# Nanobody mutations against a Sinomonas LysR family regulator

The target was a LysR family transcriptional regulator from Sinomonas, possibly a single domain of it.

Target sequence: MSAEHWGTVGNMVHLSGIRAFVAVAKYGSTIDAAAELGFTQSAISRQVADFERYVGTNLFGRRQGGMRLNAAGRDVLPAAVEILRLADSIAARPAAQGLPAGLPKAQNLRQ

Starting nanobody, numbered sequentially like the target: QVQLVESGGGLVQAGGSLRLSCTASGRTSSIFEMAWFRQAPGKEREFLATVTYLFDTAYYMDSVKGRFTISRDKGKNTVYLQMDSLKPEDTAVYYCTAALSGSSDDDYWGQGTQVTVSS

Structure prediction before any mutation:
């Protein structure tokens, strides 16, 4: 963990930007990514641009009819996918673990 | 370095099918993406379809969506293009390409295979 500058507003990364980047990489266009994520194309384009600003470089190159990862995008993609996997795992946590650690699981106990 | 060899081209009647293959050799562990392009006489090269190794999912241009299917054999570093419902407009030289992970933007290209669709 870097203890120095987490939370700096100008360098904040949003999960929406990471999801937009990964979806465009996976589906090959902002139109298809938008359909998959339930956003407008313009929203996906803004979210990708925000992520590129965070990374500090463009992540896609030109291609007929669509978008294609450039070398930087190919370097970044594995980490972006892992961030999303970890973020999604938080939402999938079993509920009810608010009781003291080391006691029976929250769904039984008492205890 | 990566070398790409396409095969499976030939002459086919309109409405017919062909399956193209592209086998990669060399430093294949770095391959991130493989794609198919084509170039008809007098036209610019046209991107058709791609598959990324990370997602193992495909993206298609509208002109071939529903008729062409890209797939790969992970064990052989081979990508395929199944082409169904072929039209005379599909006549072209078909090229396989590979993009590698890392900092290079250069693609590797095969020599191409001719597909001719007679009406």
């Amino acid at each position: 963990m870097s203890a120095e500058h987490w939370g700096t507003v100008g360098n904040m990364v949003h999960l929406s930007g990471i999801r937009a980047f990964v979806a465009v990489a996976k589906y090959g266009s902002t139109i298809d990514a938008a359909a998959e994520l339930g956003f407008t194309q313009s929203a996906i384009s803004r979210q990708v641009a925000d992520f590129e600003r965070y990374v500090g470089t463009n992540l896609f190159g030109r291609r007929q009819g669509g978008m294609r990862l450039n070398a930087a995008g190919r370097d970044v993609l594995p980490a972006a996918v892992e961030i999303l996997r970890l973020a999604d795992s938080i939402a999938a946590r079993p509920a009810a673990q608010g009781l003291p650690a080391g006691l029976p699981k929250a769904q039984n106990l008492r205890q | 370095q990566v070398q790409l060899v396409e095969s499976g081209g030939g002459l086919v009647q309109a409405g017919g099918s062909l399956r193209l293959s592209c086998t990669a050799s060399g430093r294949t562990s770095s391959i991130f993406e493989m794609a198919w392009f084509r170039q008809a006489p007098g036209k610019e090269r046209e991107f058709l379809a791609t598959v990324t190794y990370l997602f193992d999912t495909a993206y298609y241009m509208d002109s071939v969506k529903g008729r062409f299917t890209i797939s790969r054999d992970k064990g052989k570093n081979t990508v395929y293009l199944q082409m169904d419902s072929l039209k005379p407009e599909d006549t072209a030289v078909y090229y396989c390409t590979a993009a590698l992970s890392g900092s290079s933007d250069d693609d590797y290209w095969g020599q191409g295979t001719q597909v001719t669709v007679s009406s």

All structures and mutation effects were inferred from computational predictions rather than measured.

## Design 1: Thr52Ile/Thr57Phe

In the binder's CDR2, Thr52 had no stable contact and Thr57 grazed target Lys26. Predicted binding after mutation was far better than that of the starting nanobody, and this design became the incumbent. Ile52 brushed target Ala25, Leu69 and Leu77, while Phe57 lay against Lys26 and Tyr27. Added hydrophobic burial probably helped, although neither mutation was isolated.

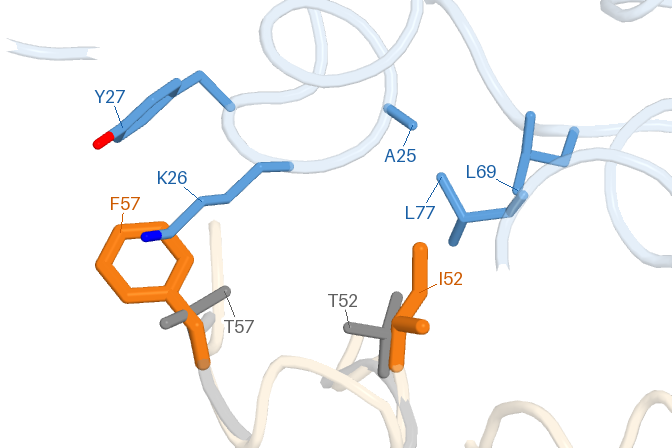
Thr52Ile/Thr57Phe near target Ala25, Lys26, Tyr27, Leu69 and Leu77, with old side chains gray, new ones orange and target residues blue. Only one of the repeated predictions is pictured each time, with dashes for its possible hydrogen bonds; a bond that most other predictions lack is treated as absent in the text.

## Design 2: Phe55Ser/Phe57Leu/Ser103Phe

Binder Phe55 nestled among target Val22, Ala25, Lys26, Leu77 and Val81, Phe57 met Lys26 and Tyr27, and CDR3 Ser103 skimmed Ala71 and Asp75. Under these mutations, modelled binding was far worse. The binder could not be placed reliably, plausibly because serine left a largely hydrophobic patch unfilled.

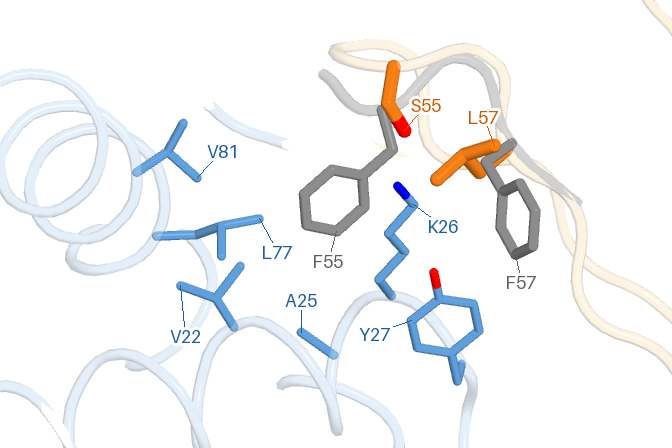
Phe55Ser/Phe57Leu overlaid on the incumbent's pose, near target Val22, Ala25, Lys26, Tyr27, Leu77 and Val81.

## Design 3: Tyr59Lys/Leu100Phe/Asp107Thr

CDR2 Tyr59 rested on target Tyr27 and Gly28. In CDR3, the Leu100 backbone hydrogen-bonded to target Arg74, and Asp107 formed a salt bridge with Arg63. Predicted affinity decreased sharply relative to the incumbent. Phe100 kept the backbone bond and Lys59 paired with target Asp32, but this apparently could not offset losing the tyrosine ring and the Arg63 bridge.

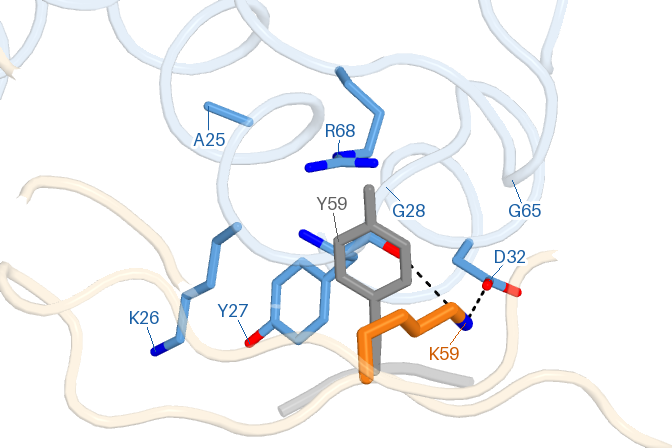
Tyr59Lys near target Tyr27, Gly28 and Asp32.

## Design 4: Tyr59Phe/Leu100Asp

Binder Tyr59 covered target Tyr27 and Gly28, and Leu100 bonded to Arg74 through its backbone. The mutations reduced computed binding. Asp100 retained that bond, but Phe59 lost Gly28, and framework Phe37 left target Arg68. Either the missing hydroxyl or the new charge may have been responsible.

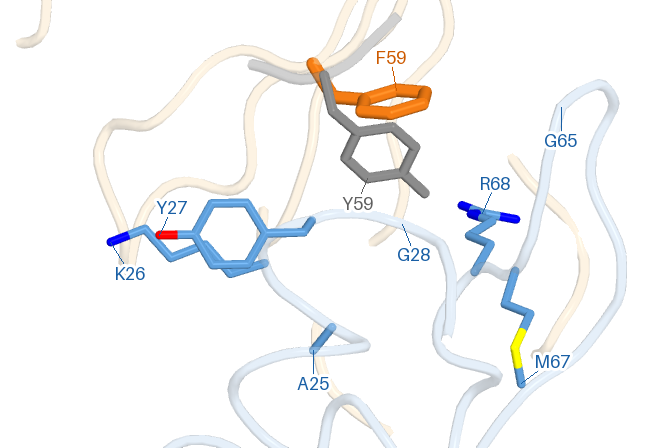
Tyr59Phe near target Tyr27, Gly28 and Arg68.

## Design 5: Phe32Ser/Tyr59Ile/Ser104Asn

CDR1 Phe32 contacted target Leu69, Arg74 and Leu77, Tyr59 met Tyr27 and Gly28, and the CDR3 Ser104 backbone bonded to Arg74. Binding was predicted to be much worse than the incumbent's. Ser32 only grazed Arg74, Ile59 kept Tyr27 alone, and Asn104 lost the bond. These losses probably compounded.

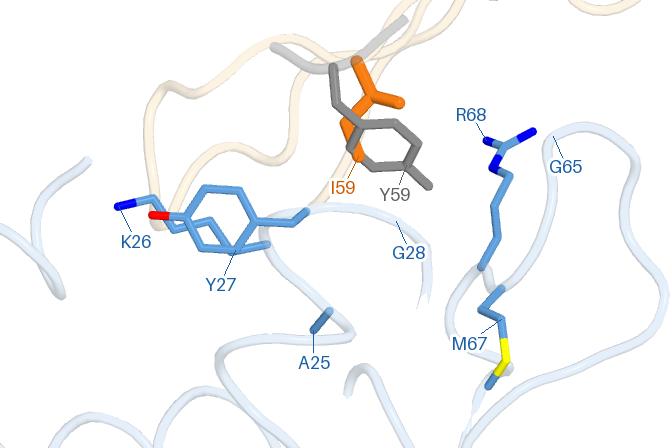
Tyr59Ile near target Tyr27 and Gly28.

## Design 6: Thr50Ser/Leu100Trp/Asp105Trp

CDR2 Thr50 brushed target Arg68, while in CDR3 Leu100 hydrogen-bonded to Arg74 and Asp105 to the Ala71 backbone. With these mutations, expected binding was far worse. No dependable arrangement emerged, perhaps because two bulky indoles disturbed a loop that bound through polar contacts.

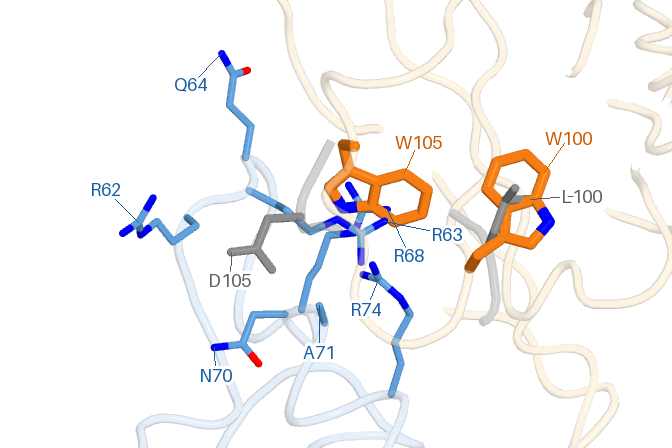
Leu100Trp/Asp105Trp overlaid on the incumbent's pose, near target Arg63, Arg68, Ala71 and Arg74.

## Design 7: Ser104Lys/Asp107Leu

The binder's Ser104 backbone bonded to target Arg74, and Asp107 paired with Arg63. The variant's computed affinity fell steeply. Both interactions vanished, leaving Lys104 skimming Ala71 and Leu107 skimming Arg68. A more positive loop probably suited this arginine-rich surface poorly.

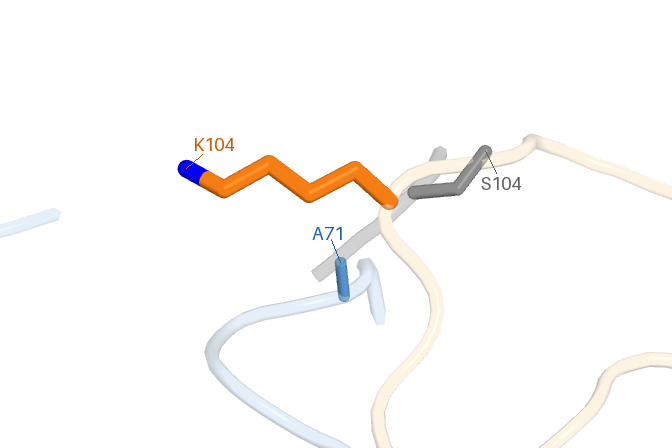
Ser104Lys near target Ala71.

## Design 8: Ile52Val/Leu54Phe/Asp105Glu

In CDR2, Ile52 lightly touched target Ala25, Leu69 and Leu77, and Leu54 lay on Leu77, Pro78 and Val81. Binder Asp105 bonded to the Ala71 backbone. This combination reduced predicted binding. Phe54 reached no new partners, Val52 brushed only Ala25, and Glu105 touched Ala71 without bonding. A looser fit may have outweighed a regained bridge from binder Asp107 to Arg68.

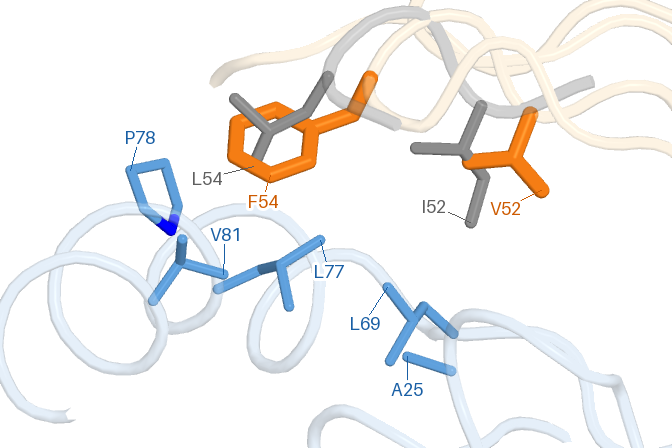
Ile52Val/Leu54Phe near target Ala25, Leu69, Leu77, Pro78 and Val81.

## Design 9: Glu33Asp/Leu54Ile/Phe57Ser

CDR1 Glu33 paired with target Arg68, Leu54 contacted Leu77, Pro78 and Val81, and Phe57 met Lys26 and Tyr27. Modelled binding was better than the incumbent's, and all three mutations were carried forward. Asp33 and Ile54 kept the same partners, while Ser57 merely grazed Lys26. The contacts did not explain the gain, but the ring at 57 appeared dispensable.

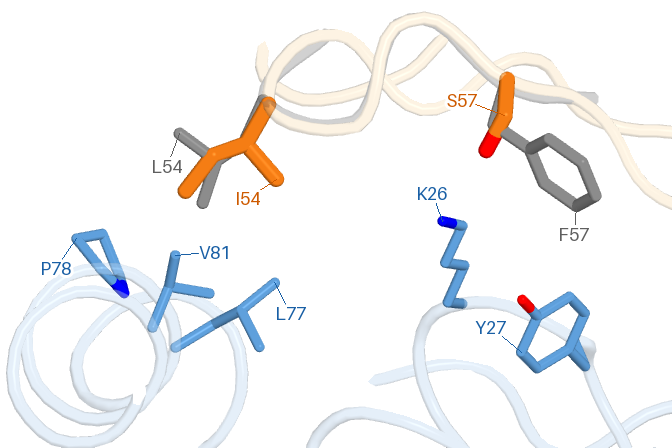
Leu54Ile/Phe57Ser near target Lys26, Tyr27, Leu77, Pro78 and Val81.

## Design 10: Phe32Tyr/Ser103Asp/Asp107Ser

Binder Phe32 sat against target Leu69, Arg74 and Leu77, Ser103 brushed Ala71, and Asp107 paired with Arg63. Under these mutations, predicted binding was much worse. Tyr32 kept the same neighbors, Asp103 made only glancing contact, and Ser107 hydrogen-bonded to Arg68. Losing the salt bridge, or placing a hydroxyl near the leucines, may have been costly.

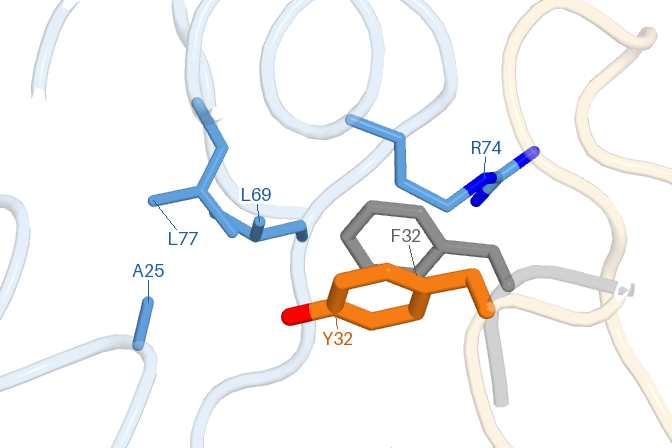
Phe32Tyr near target Ala25, Leu69, Arg74 and Leu77.

## Design 11: Phe32Val/Ser104His/Asp107Ser

Binder Phe32 touched target Leu69, Arg74 and Leu77, the Ser104 backbone bonded to Arg74, and Asp107 bridged to Arg63. Expected affinity decreased relative to the incumbent. Val32 retained only Arg74, His104 had no lasting contact, Ser107 skimmed Arg63 and Arg68, and binder Asp105 lost its bond to Ala71. Weaker polar anchoring of CDR3 was a plausible cause.

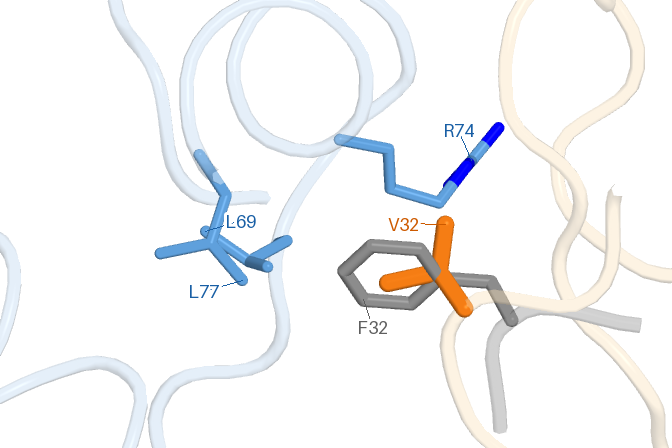
Phe32Val near target Leu69, Arg74 and Leu77.

## Design 12: Ile52Ser/Phe55Asn/Leu100Ile

Binder Ile52 brushed target Ala25 and Lys26, Phe55 filled the patch around Val22, Leu77 and Val81, and the Leu100 backbone bonded to Arg74. The mutations greatly reduced modelled binding. The complex had no trustworthy geometry, possibly because polar side chains made poor partners for this hydrophobic patch.

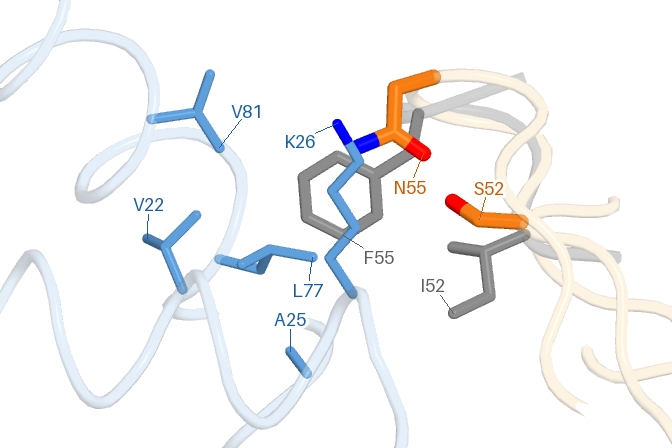
Ile52Ser/Phe55Asn overlaid on the incumbent's pose, near target Val22, Ala25, Lys26, Leu77 and Val81.

## Design 13: Phe55Trp/Asp105Ser/Asp107Ser

Binder Phe55 occupied the same patch, Asp105 bonded to the target Ala71 backbone, and Asp107 paired with Arg63. Computed binding was far worse than the incumbent's. The binder's placement was uncertain. Tryptophan may have been too large, although removing two negative charges could also explain the result.

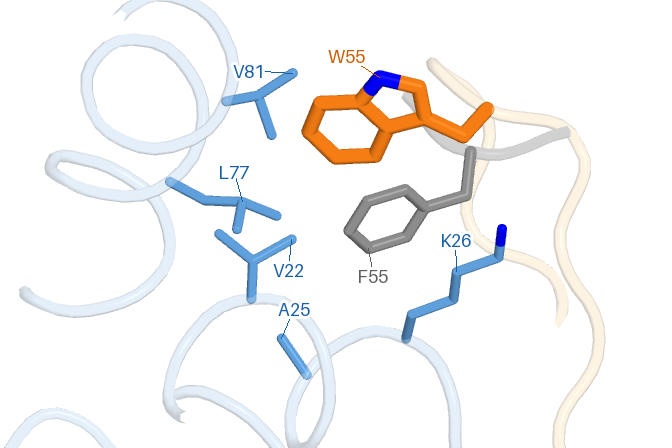
Phe55Trp overlaid on the incumbent's pose, near target Val22, Ala25, Lys26, Leu77 and Val81.

## Design 14: Asp33Gly/Ile52Met

Binder Asp33 formed a salt bridge with target Arg68, and Ile52 grazed Ala25 and Lys26. With these mutations, predicted binding was far worse. No credible binding mode was found. Glycine could not supply the bridge, and the longer methionine may have fitted poorly.

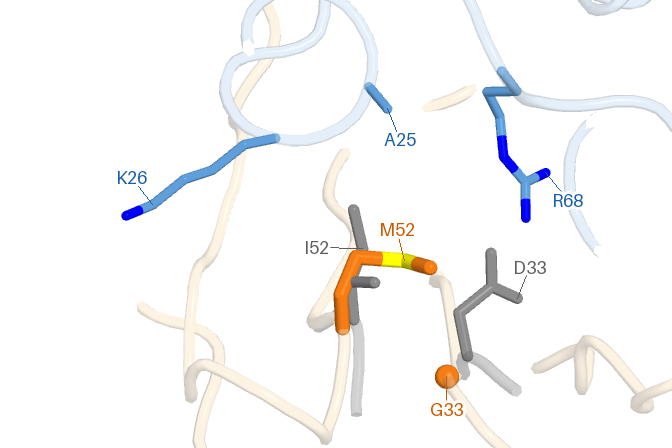
Asp33Gly/Ile52Met overlaid on the incumbent's pose, near target Ala25, Lys26 and Arg68.

## Design 15: Phe32Val/Asp105Glu

Binder Phe32 contacted target Leu69, Arg74 and Leu77, and Asp105 bonded to the Ala71 backbone. Predicted affinity roughly matched that of the incumbent, which was retained. Val32 kept only Arg74, and Glu105 brushed it. Binder Ser104 lost its bond to Arg74, and Asp107 its bridge to Arg63. These particular contacts thus seemed expendable when the loop stayed acidic.

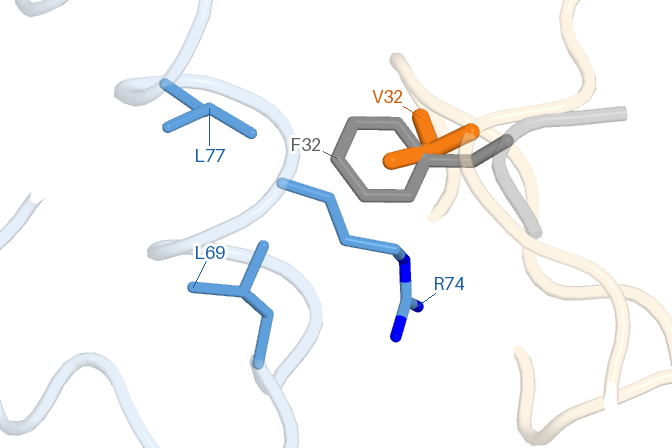
Phe32Val near target Leu69, Arg74 and Leu77.

## Design 16: Phe32Val/Ala99Gly/Ser101Thr

Binder Phe32 lay against target Leu69, Arg74 and Leu77. In CDR3, Ala99 touched Arg74 and Ser101 had no stable contact. The mutations boosted predicted binding and were kept. Val32 still contacted Arg74, Gly99 grazed it, and Thr101 hydrogen-bonded to target Asp75. Arg74 lost its bonds to the binder's Leu100 and Ser104 backbones but gained salt bridges with Asp33 and Asp107. Smaller neighbors may have let the arginine reach these acids, although no mutation was tested alone.

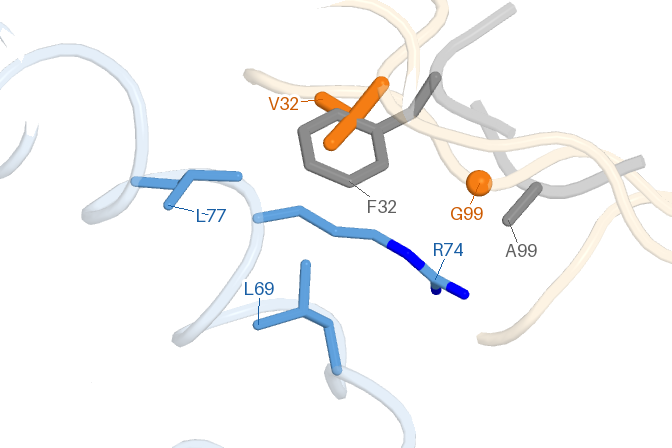
Phe32Val/Ala99Gly near target Leu69, Arg74 and Leu77.

## Final design and target preferences

Design 16 was the best overall, with a confidently modelled interface and far better predicted binding than the starting nanobody. It carried Phe32Val/Glu33Asp/Thr52Ile/Leu54Ile/Thr57Ser/Ala99Gly/Ser101Thr.

Final sequence: QVQLVESGGGLVQAGGSLRLSCTASGRTSSIVDMAWFRQAPGKEREFLATVIYIFDSAYYMDSVKGRFTISRDKGKNTVYLQMDSLKPEDTAVYYCTAGLTGSSDDDYWGQGTQVTVSS

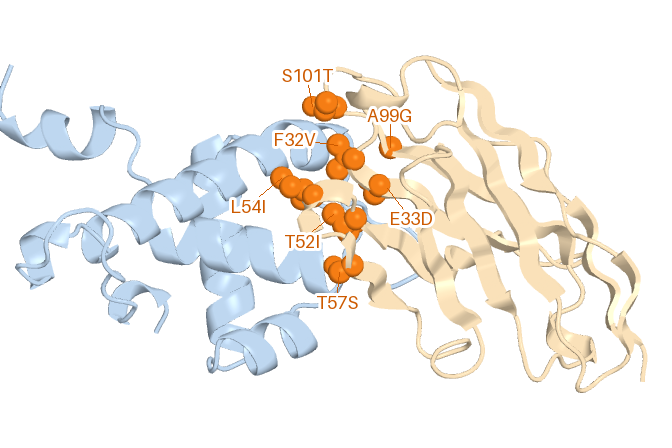
The final complex, with the target pale blue, the binder pale orange and side chains differing from the start as orange spheres.

The predictions favored hydrophobic CDR2 residues on the target's helices: Phe55 among Val22, Ala25, Lys26, Leu77 and Val81, with Ile54 alongside and Ile52 nearby. Binder Tyr59 covered target Tyr27 and Gly28 and bonded to the Met67 backbone. Aromatic rings were unnecessary at binder positions 32 and 57.

Target Arg68 and Arg74 were best met by acids, here binder Asp33 and Asp107. Framework Phe37 and Phe47 also lay against Arg68, and Thr97 hydrogen-bonded to it. Small side chains at binder 32 and 99 suited Arg74, while Thr101 and the Gly102 backbone bonded to target Asp75.

The predictions argued against replacing binder Phe55 or Tyr59, removing the charge at 33 or 107, or substituting Leu100 or Ser104. Because mutations always came in groups, these preferences remained inferences.